# Reading an antibody interface with a TnsA-domain protein

The target is a TnsA endonuclease N-terminal domain-containing protein from the Rhizobium/Agrobacterium group. Its site combines strands and their connecting turn with a loop that follows a helix. The binder is an antibody Fv. Every structure and outcome here is computed, and none rests on a binding measurement.

Target sequence: MNPSNAEGHATRDAVRTDGGRFRPFGTVRCSNPPYFRSQLSRDLGCLLDVDDDVVAWSCRPYGMEAALRDIEWEGPPPDFMATYSNGREVYLHVTEDRVDPEVTEAAACRQLWHRFVQASEINAASHRLQNARDLLKYANYRTPLGDRIRLLAALEQEGSASVAECLSVFREIAPMAGLSSLILNRFVAVDLDAGLISPDTVVRVFGS

Starting design: VH: QVQLVQSGAEVKKPGSSVKVSCKASGYNFTSYGMHWVRQAPGQGLEWMGWIYPGNGYTQYNEKFKGRVTITADKSTSTAYMELSSLRSEDTAVYYCARLSPIISYWGQGTTVTVSS VL: DIQMTQSPSSLSASVGDRVTITCKASQNIDSFLAWYQQKPGKAPKSLISSAKILQSGVPSRFSGSGSGTDFTLTISSLQPEDFATYFCQQFYDTPYTFGQGTKVEIK

Predicted starting complex, target first:
């Protein structure tokens, strides 16, 4: 994980080939060194990390080489491969708005799940995306066991609590870092879609 | 070459537990799911659950109602399946498998016999 | 859970016969179905993936067809080494599920 690259506020839609790669906000489920060829692919990485159905994902994955050779594909290789909780391993191409169905068809002929993820899909998740970016600033923090147990016990007793109430429970780590780490690591959950995380946001035990 | 090598046959009494090992070689153990499947004598195959060894994520077939625990030791590239509260109907061959839409690899199987 | 139903449960055939085994899924699984061969005392061996793609080293007498809910494994000319039990498996969603098997026996 490479958190030193706070330059994640780099310009939107910067060309990926301009002599640099886009830096992650942080990652928690990327299984290899993060690599993003565009701001859009970095944004999808953020969404993968907060997708409860995603177990792990990787950048520049191997596995589609034969399928792409079958159609003499001249475009980029897949950006990611995501492993889902239902066992699926899905190759993902991030694109602005172009979809080439022959790539997905070639993958299917080789028993691979593949899809394109368009900018419109990524940007439609606007609250979720901003919440993911905000949480992932804390991706490299680890909540001490004592704080975790204390928060989980409080939530089991009360059913739920506001973010503000949860922050008062932390004694061994800065509270927002502690809470964000527990959300990212699926000990507790908040609604990421309804609005931006705020002091009034409801926190529950994950999966309740 | 991908190989999955399992521990030897076991005879157990009802109510006890069994832990079967599956040592993987020939691929990056932490990057692929490891599945457990069993087969009772004269019966079909039954999926028990899987683990993603890289981060420890597990999913279990609800049918086993918390009796199964799947773990992995990354340092030895070994997956484990533990089945507790054994019953006579748990008599079966237990397989580890790397189940993939591209290629599936199976261990040789471990016979577990549960008898009183 | 996705139920996989095979038929027949067993059949008797002679060397050279054409053998057809069917597998039905309780819901659409697109083409995410595999066929396995299993001999006594051995682990299953992959024959066909994605409903119709032969695995490396599998003889061309084996073929698979179907999509959605209905799938067929065909052996065009049965050989002595083909007497075994055959299973379908869906890999569309967990829990992964298998057909109950079809035992192909010598007549």

Numbering is sequential along each chain. Binder residues are marked heavy or light; unmarked residues belong to the target.

At the start, heavy CDR-H2 covers V55, A56 and T83 on the strands. Light CDR-L3 hydrogen-bonds to N86, G87 and R88 around the turn, while heavy CDR-H3 and the other light loops meet Q111, L112 and W113.

## The aromatic residues facing V55 and W113

Trial 1 makes the edits heavy Y52K, heavy P101L and light F32R. Heavy Y52 lies against V55, A56 and T83, heavy P101 grazes Q111, and light F32 rests on W113. The result is a large predicted loss, with no reliable placement of the antibody. Putting charges where rings cover mostly nonpolar surface is a plausible cause.

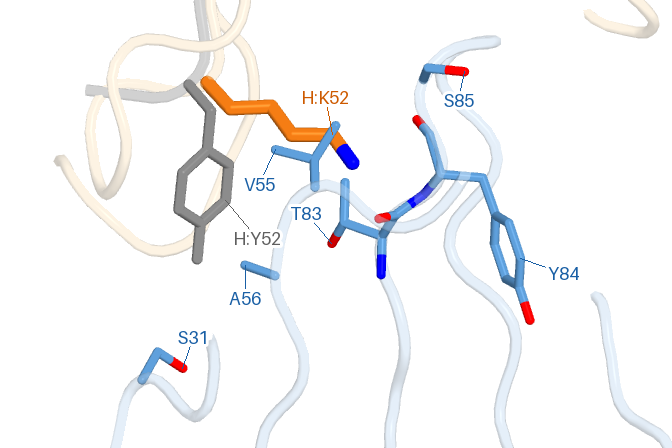
Heavy Y52K overlaid on the earlier pose near V55, A56 and T83, with the old side chain gray, the new one orange and target residues blue. Each close-up shows one of several predicted models, with close polar atoms joined by dashes; the text counts only contacts that most of the models share.

Trial 2 combines heavy Y52E, heavy Y57D and light T94S. The two tyrosines together cover V55, A56, T83 and S85, and the threonine meets N86. The variant scores far below the start, and its contacts are uncertain. Carboxylates are costly to remove from water, and this uncharged patch probably offers little in return.

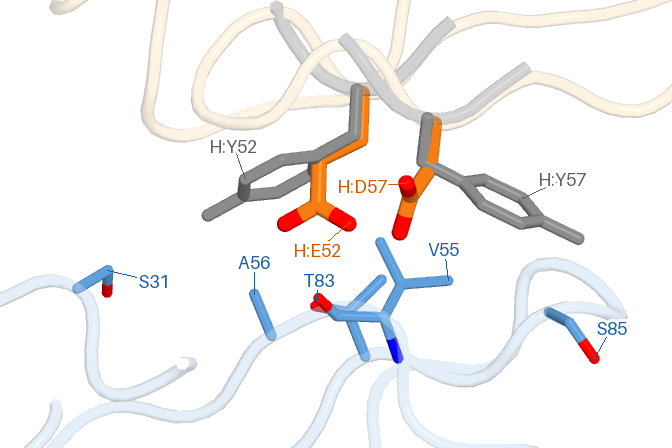
Heavy Y52E and Y57D overlaid on the earlier pose near V55, A56, T83 and S85.

Trial 3 brings heavy P101N, light F32D and light T94S, replacing residues beside Q111, W113 and N86, respectively. The modelled interface deteriorates sharply and has no dependable geometry. Aspartate seems a poor substitute for a ring against tryptophan, although the three effects cannot be separated.

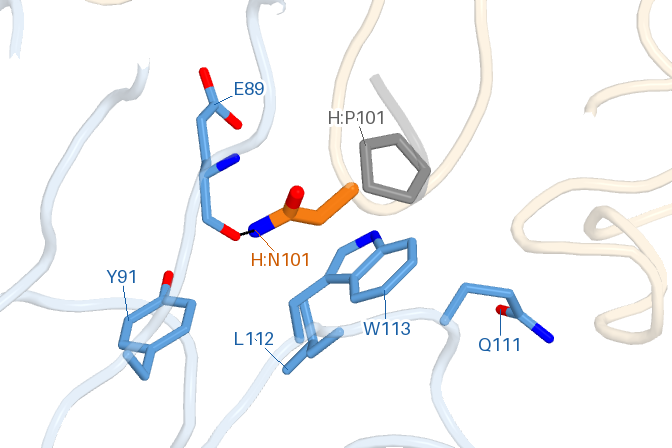
Heavy P101N with E89, Y91, Q111, L112 and W113.

Trial 4 pairs heavy Y57N with light F32L, removing one ring from V55 and S85 and another from W113. It is far inferior by the score, and the complex cannot be modelled with confidence. Leucine keeps light position 32 nonpolar, so either a flat ring may matter there or the heavy edit may account for the loss.

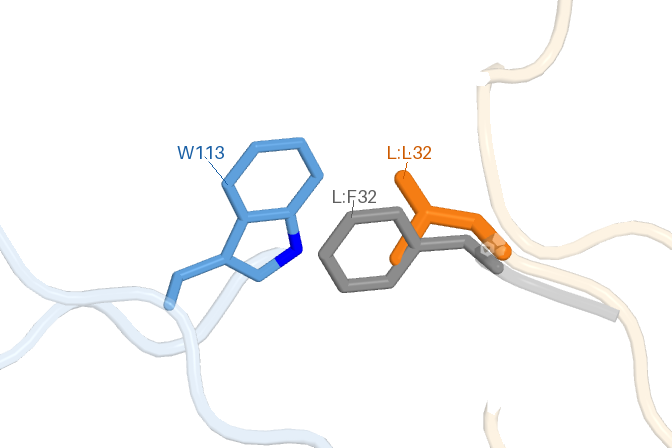
Light F32L overlaid on the earlier pose beside W113.

## The heavy chain over the strands

In trial 5, heavy W50Y shrinks the ring covering T83, S85 and G87, and heavy Y57T shortens the side chain on V55 and S85. A large predicted loss follows, leaving the binding arrangement unclear. The smaller pair probably covers too little of the strands and turn.

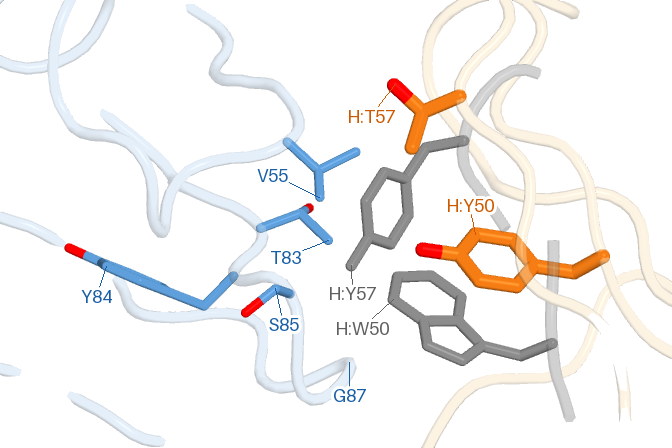
Heavy W50Y and Y57T with V55, T83, S85 and G87.

Trial 6 tests heavy Y52L, at the contact with V55, A56 and T83, and light D93G, which removes a side chain hydrogen-bonded to N86. It scores below the start, though less severely than the preceding trials. No trustworthy contacts emerge. The missing bond, a more flexible light loop or the lost ring could each contribute.

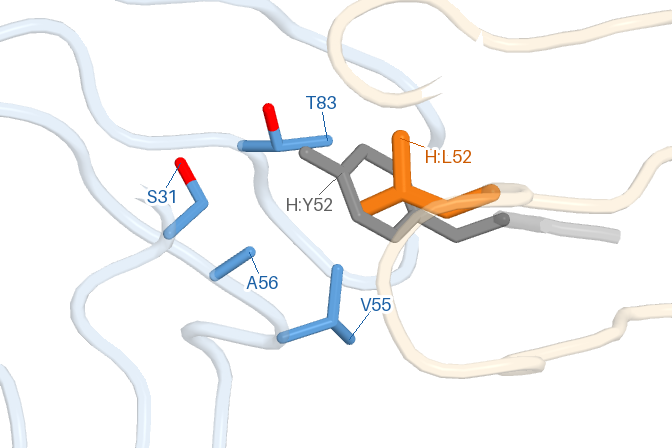
Heavy Y52L with V55, A56 and T83.

Trial 7 makes heavy Y57P, heavy I102V and light I53M. The tyrosine covers V55 and S85, heavy I102 leans on L112, and light I53 brushes C109 and Q111. The modelled interface deteriorates greatly, with no convincing placement. Proline both removes the ring and restricts the backbone, which may distort heavy CDR-H2.

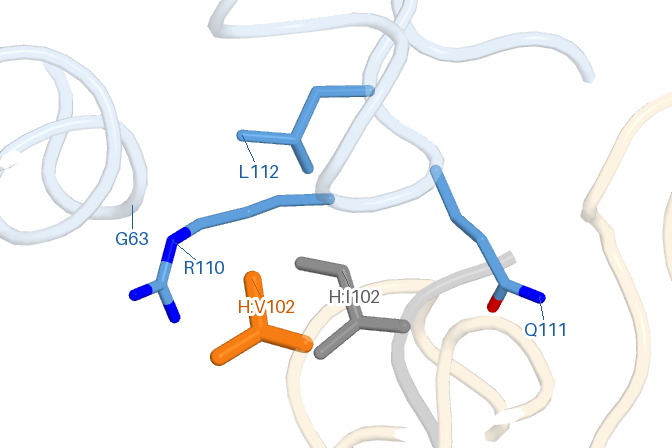
Heavy I102V with R110, Q111 and L112.

## Around Q111 and the N86 turn

Trial 8 joins heavy P101N to light S31G. The proline only skims Q111, and the serine has no consistent target contact. This is a predicted gain, and both edits carry forward in the best design so far.

Heavy N101 now hydrogen-bonds to the Q111 backbone, and the light G31 backbone also bonds to Q111. The antibody shifts, giving light D93 a salt bridge with R88, while heavy W50 leaves G87 and heavy I102 leaves L112. Asparagine supplies donors that proline lacks, and glycine may let its loop approach more closely. Neither edit is isolated, but heavy P101N now looks a less likely cause of the loss in trial 3.

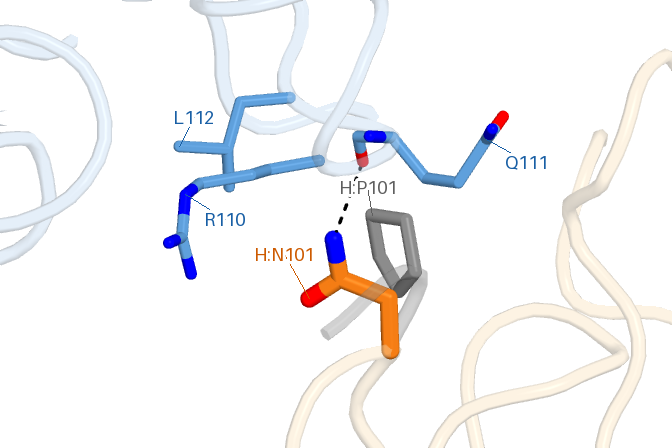
Heavy P101N with R110, Q111 and L112.

Trial 9 introduces light G31F, light T94S and light Y96R. The glycine bonds to Q111, the threonine bonds to the backbones of S85 and N86, and the tyrosine lightly contacts N86 and G87. The variant is inferior by the score to the trial 8 design.

In a shifted complex, light F31 meets A108, light S94 rests on N86 without the earlier bonds, and light R96 bonds to the G87 backbone. Heavy N101 switches its bond from Q111 to E89, and the R88 salt bridge disappears. The new contacts apparently do not repay the polar ones lost.

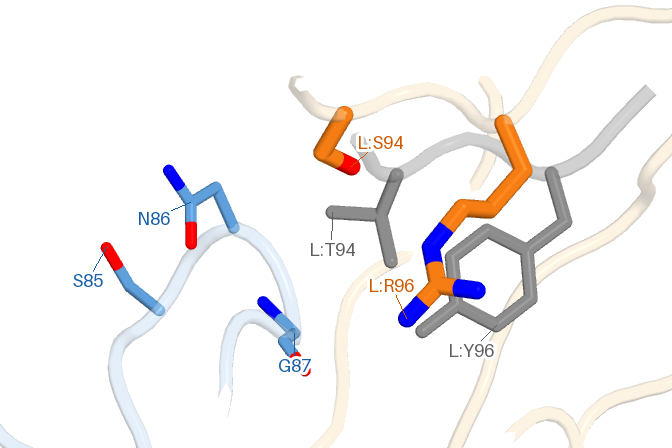
Light T94S and Y96R with S85, N86 and G87.

## Heavy CDR-H2 and the loops across the site

Trial 10 applies heavy Y52N, heavy Y57W and light G31T. The tyrosines together cover V55, A56 and S85, and the glycine backbone bonds to Q111. The design scores far below the best design so far and has no reliable orientation. Asparagine may be too polar, tryptophan too bulky, or threonine too restrictive for its loop.

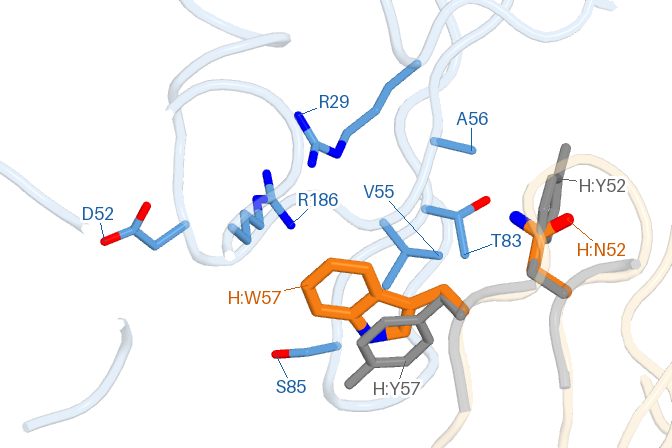
Heavy Y57W and Y52N overlaid on the earlier pose near V55, A56, T83 and S85.

Trial 11 combines heavy Y52L, heavy I102P and heavy I103V. The tyrosine sits on V55 and A56, while neither isoleucine holds a steady contact. The modelled interface improves, and all three edits join the best design so far.

Heavy L52 settles against T83, heavy P102 meets L112, and heavy V103 grazes Q111. As the antibody moves, heavy Y32 and the heavy G33 backbone engage E89, and heavy W50 trades V55 for S85. Light G31 and light F32 lose their contacts with Q111. Proline may shape heavy CDR-H3 to fit against L112. Since heavy Y52L also appears in the loss of trial 6, its value probably depends on the accompanying residues.

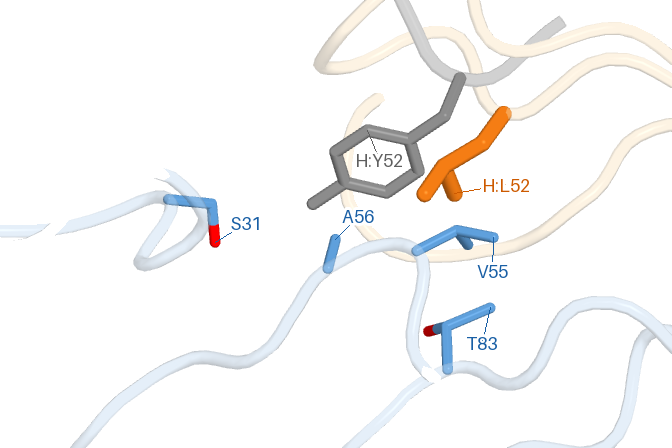
Heavy Y52L beside V55, A56 and T83.

## Light CDR-L3 along N86 and R88

Trial 12 makes light Y92R and light D93N. The tyrosine bonds to R88 through its backbone, and the aspartate by now only brushes N86. The score is essentially unchanged, and the edits are not kept.

Light R92 makes backbone bonds to N86 and R88, light F91 gains one to R88, and light N93 remains marginal. Backbone bonding may explain the tolerance for a different side chain, while repulsion between light R92 and the target's R88 may offset the added bonds.

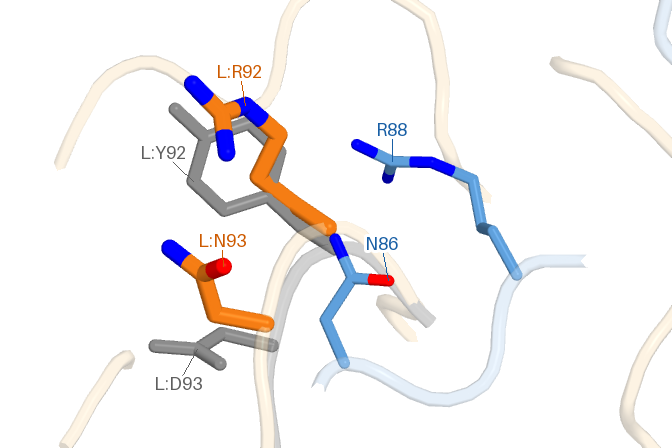
Light Y92R and D93N with N86 and R88.

Trial 13 tries heavy S100T, light D93N and light Y96K. The serine and aspartate just reach G87 and N86, respectively, whereas the tyrosine hydrogen-bonds to the N86 backbone. The predicted loss is large.

Heavy T100 and light N93 stay peripheral, light K96 merely skims N86 and G87, and heavy Y32 comes off E89. Losing the tyrosine's bond is a likely cause, since a flexible lysine holds its donor less precisely, but the extra methyl of heavy T100 could also matter.

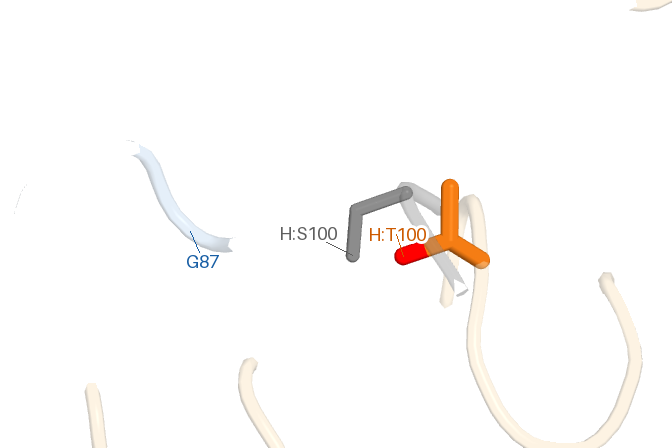
Heavy S100T beside G87, with the old binder overlaid on the new pose.

## Heavy CDR-H2 and light CDR-L2

Trial 14 pairs heavy W50Q with light L54Q. The tryptophan spans T83, S85 and G87, and the leucine has only a glancing contact with Q111. The modelled interface deteriorates markedly.

Neither glutamine keeps a steady contact. The antibody shifts, gaining contacts at S85 and Q111 but losing those of heavy Y32 and heavy G33 with E89. The broad indole probably helps set the whole heavy chain's position.

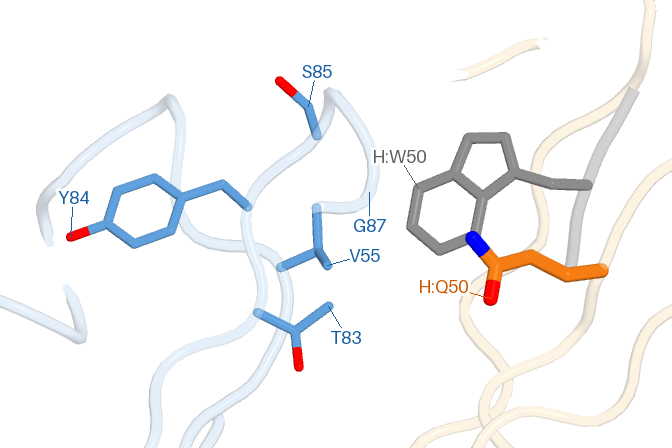
Heavy W50Q with T83, S85 and G87.

In trial 15, heavy Y57A removes the ring from V55 and S85, and light Q55H replaces an amide hydrogen-bonded to Q111. The variant is far inferior by the score, with contacts too uncertain to read. Alanine likely leaves V55 uncovered, and histidine may not match glutamine's reach.

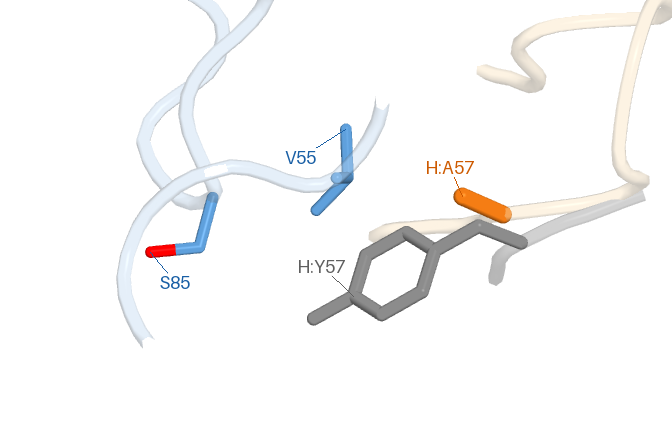
Heavy Y57A with V55 and S85.

## The interface as a whole

The best design overall comes from trial 11 and carries heavy Y52L, P101N, I102P and I103V, with light S31G. It scores far above the start, and its predicted interface is moderately confident.

Final design: VH: QVQLVQSGAEVKKPGSSVKVSCKASGYNFTSYGMHWVRQAPGQGLEWMGWILPGNGYTQYNEKFKGRVTITADKSTSTAYMELSSLRSEDTAVYYCARLSNPVSYWGQGTTVTVSS VL: DIQMTQSPSSLSASVGDRVTITCKASQNIDGFLAWYQQKPGKAPKSLISSAKILQSGVPSRFSGSGSGTDFTLTISSLQPEDFATYFCQQFYDTPYTFGQGTKVEIK

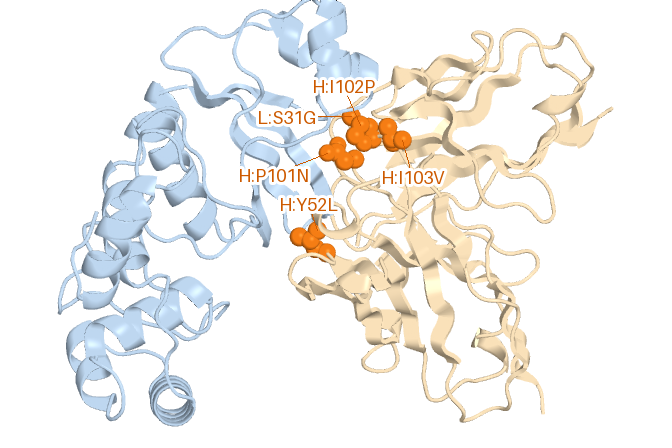
The whole final complex, with the target pale blue, the binder pale orange and side chains that differ from the start as orange spheres.

Over the strands and turn, the predictions favor broad, uncharged side chains: heavy W50 across T83, S85 and G87, heavy Y57 on V55 and S85, and leucine or tyrosine at heavy position 52. Along the target's loop, they favor aromatic light F32 and light F91 against W113, with heavy N101 alongside and compact heavy P102 on L112.

Hydrogen bonds complete the modelled fit. Heavy N55 and light Y96 reach the backbones of V55 and N86, light Q55 reaches Q111, and the backbones of heavy G33 and light Y92 engage E89 and R88.

The predictions disfavor charged or small polar residues at heavy position 52, positive charge at light position 96, and every tested replacement of heavy W50, heavy Y57 or light F32. Because all edits come in groups, these preferences are inferences from recurring patterns.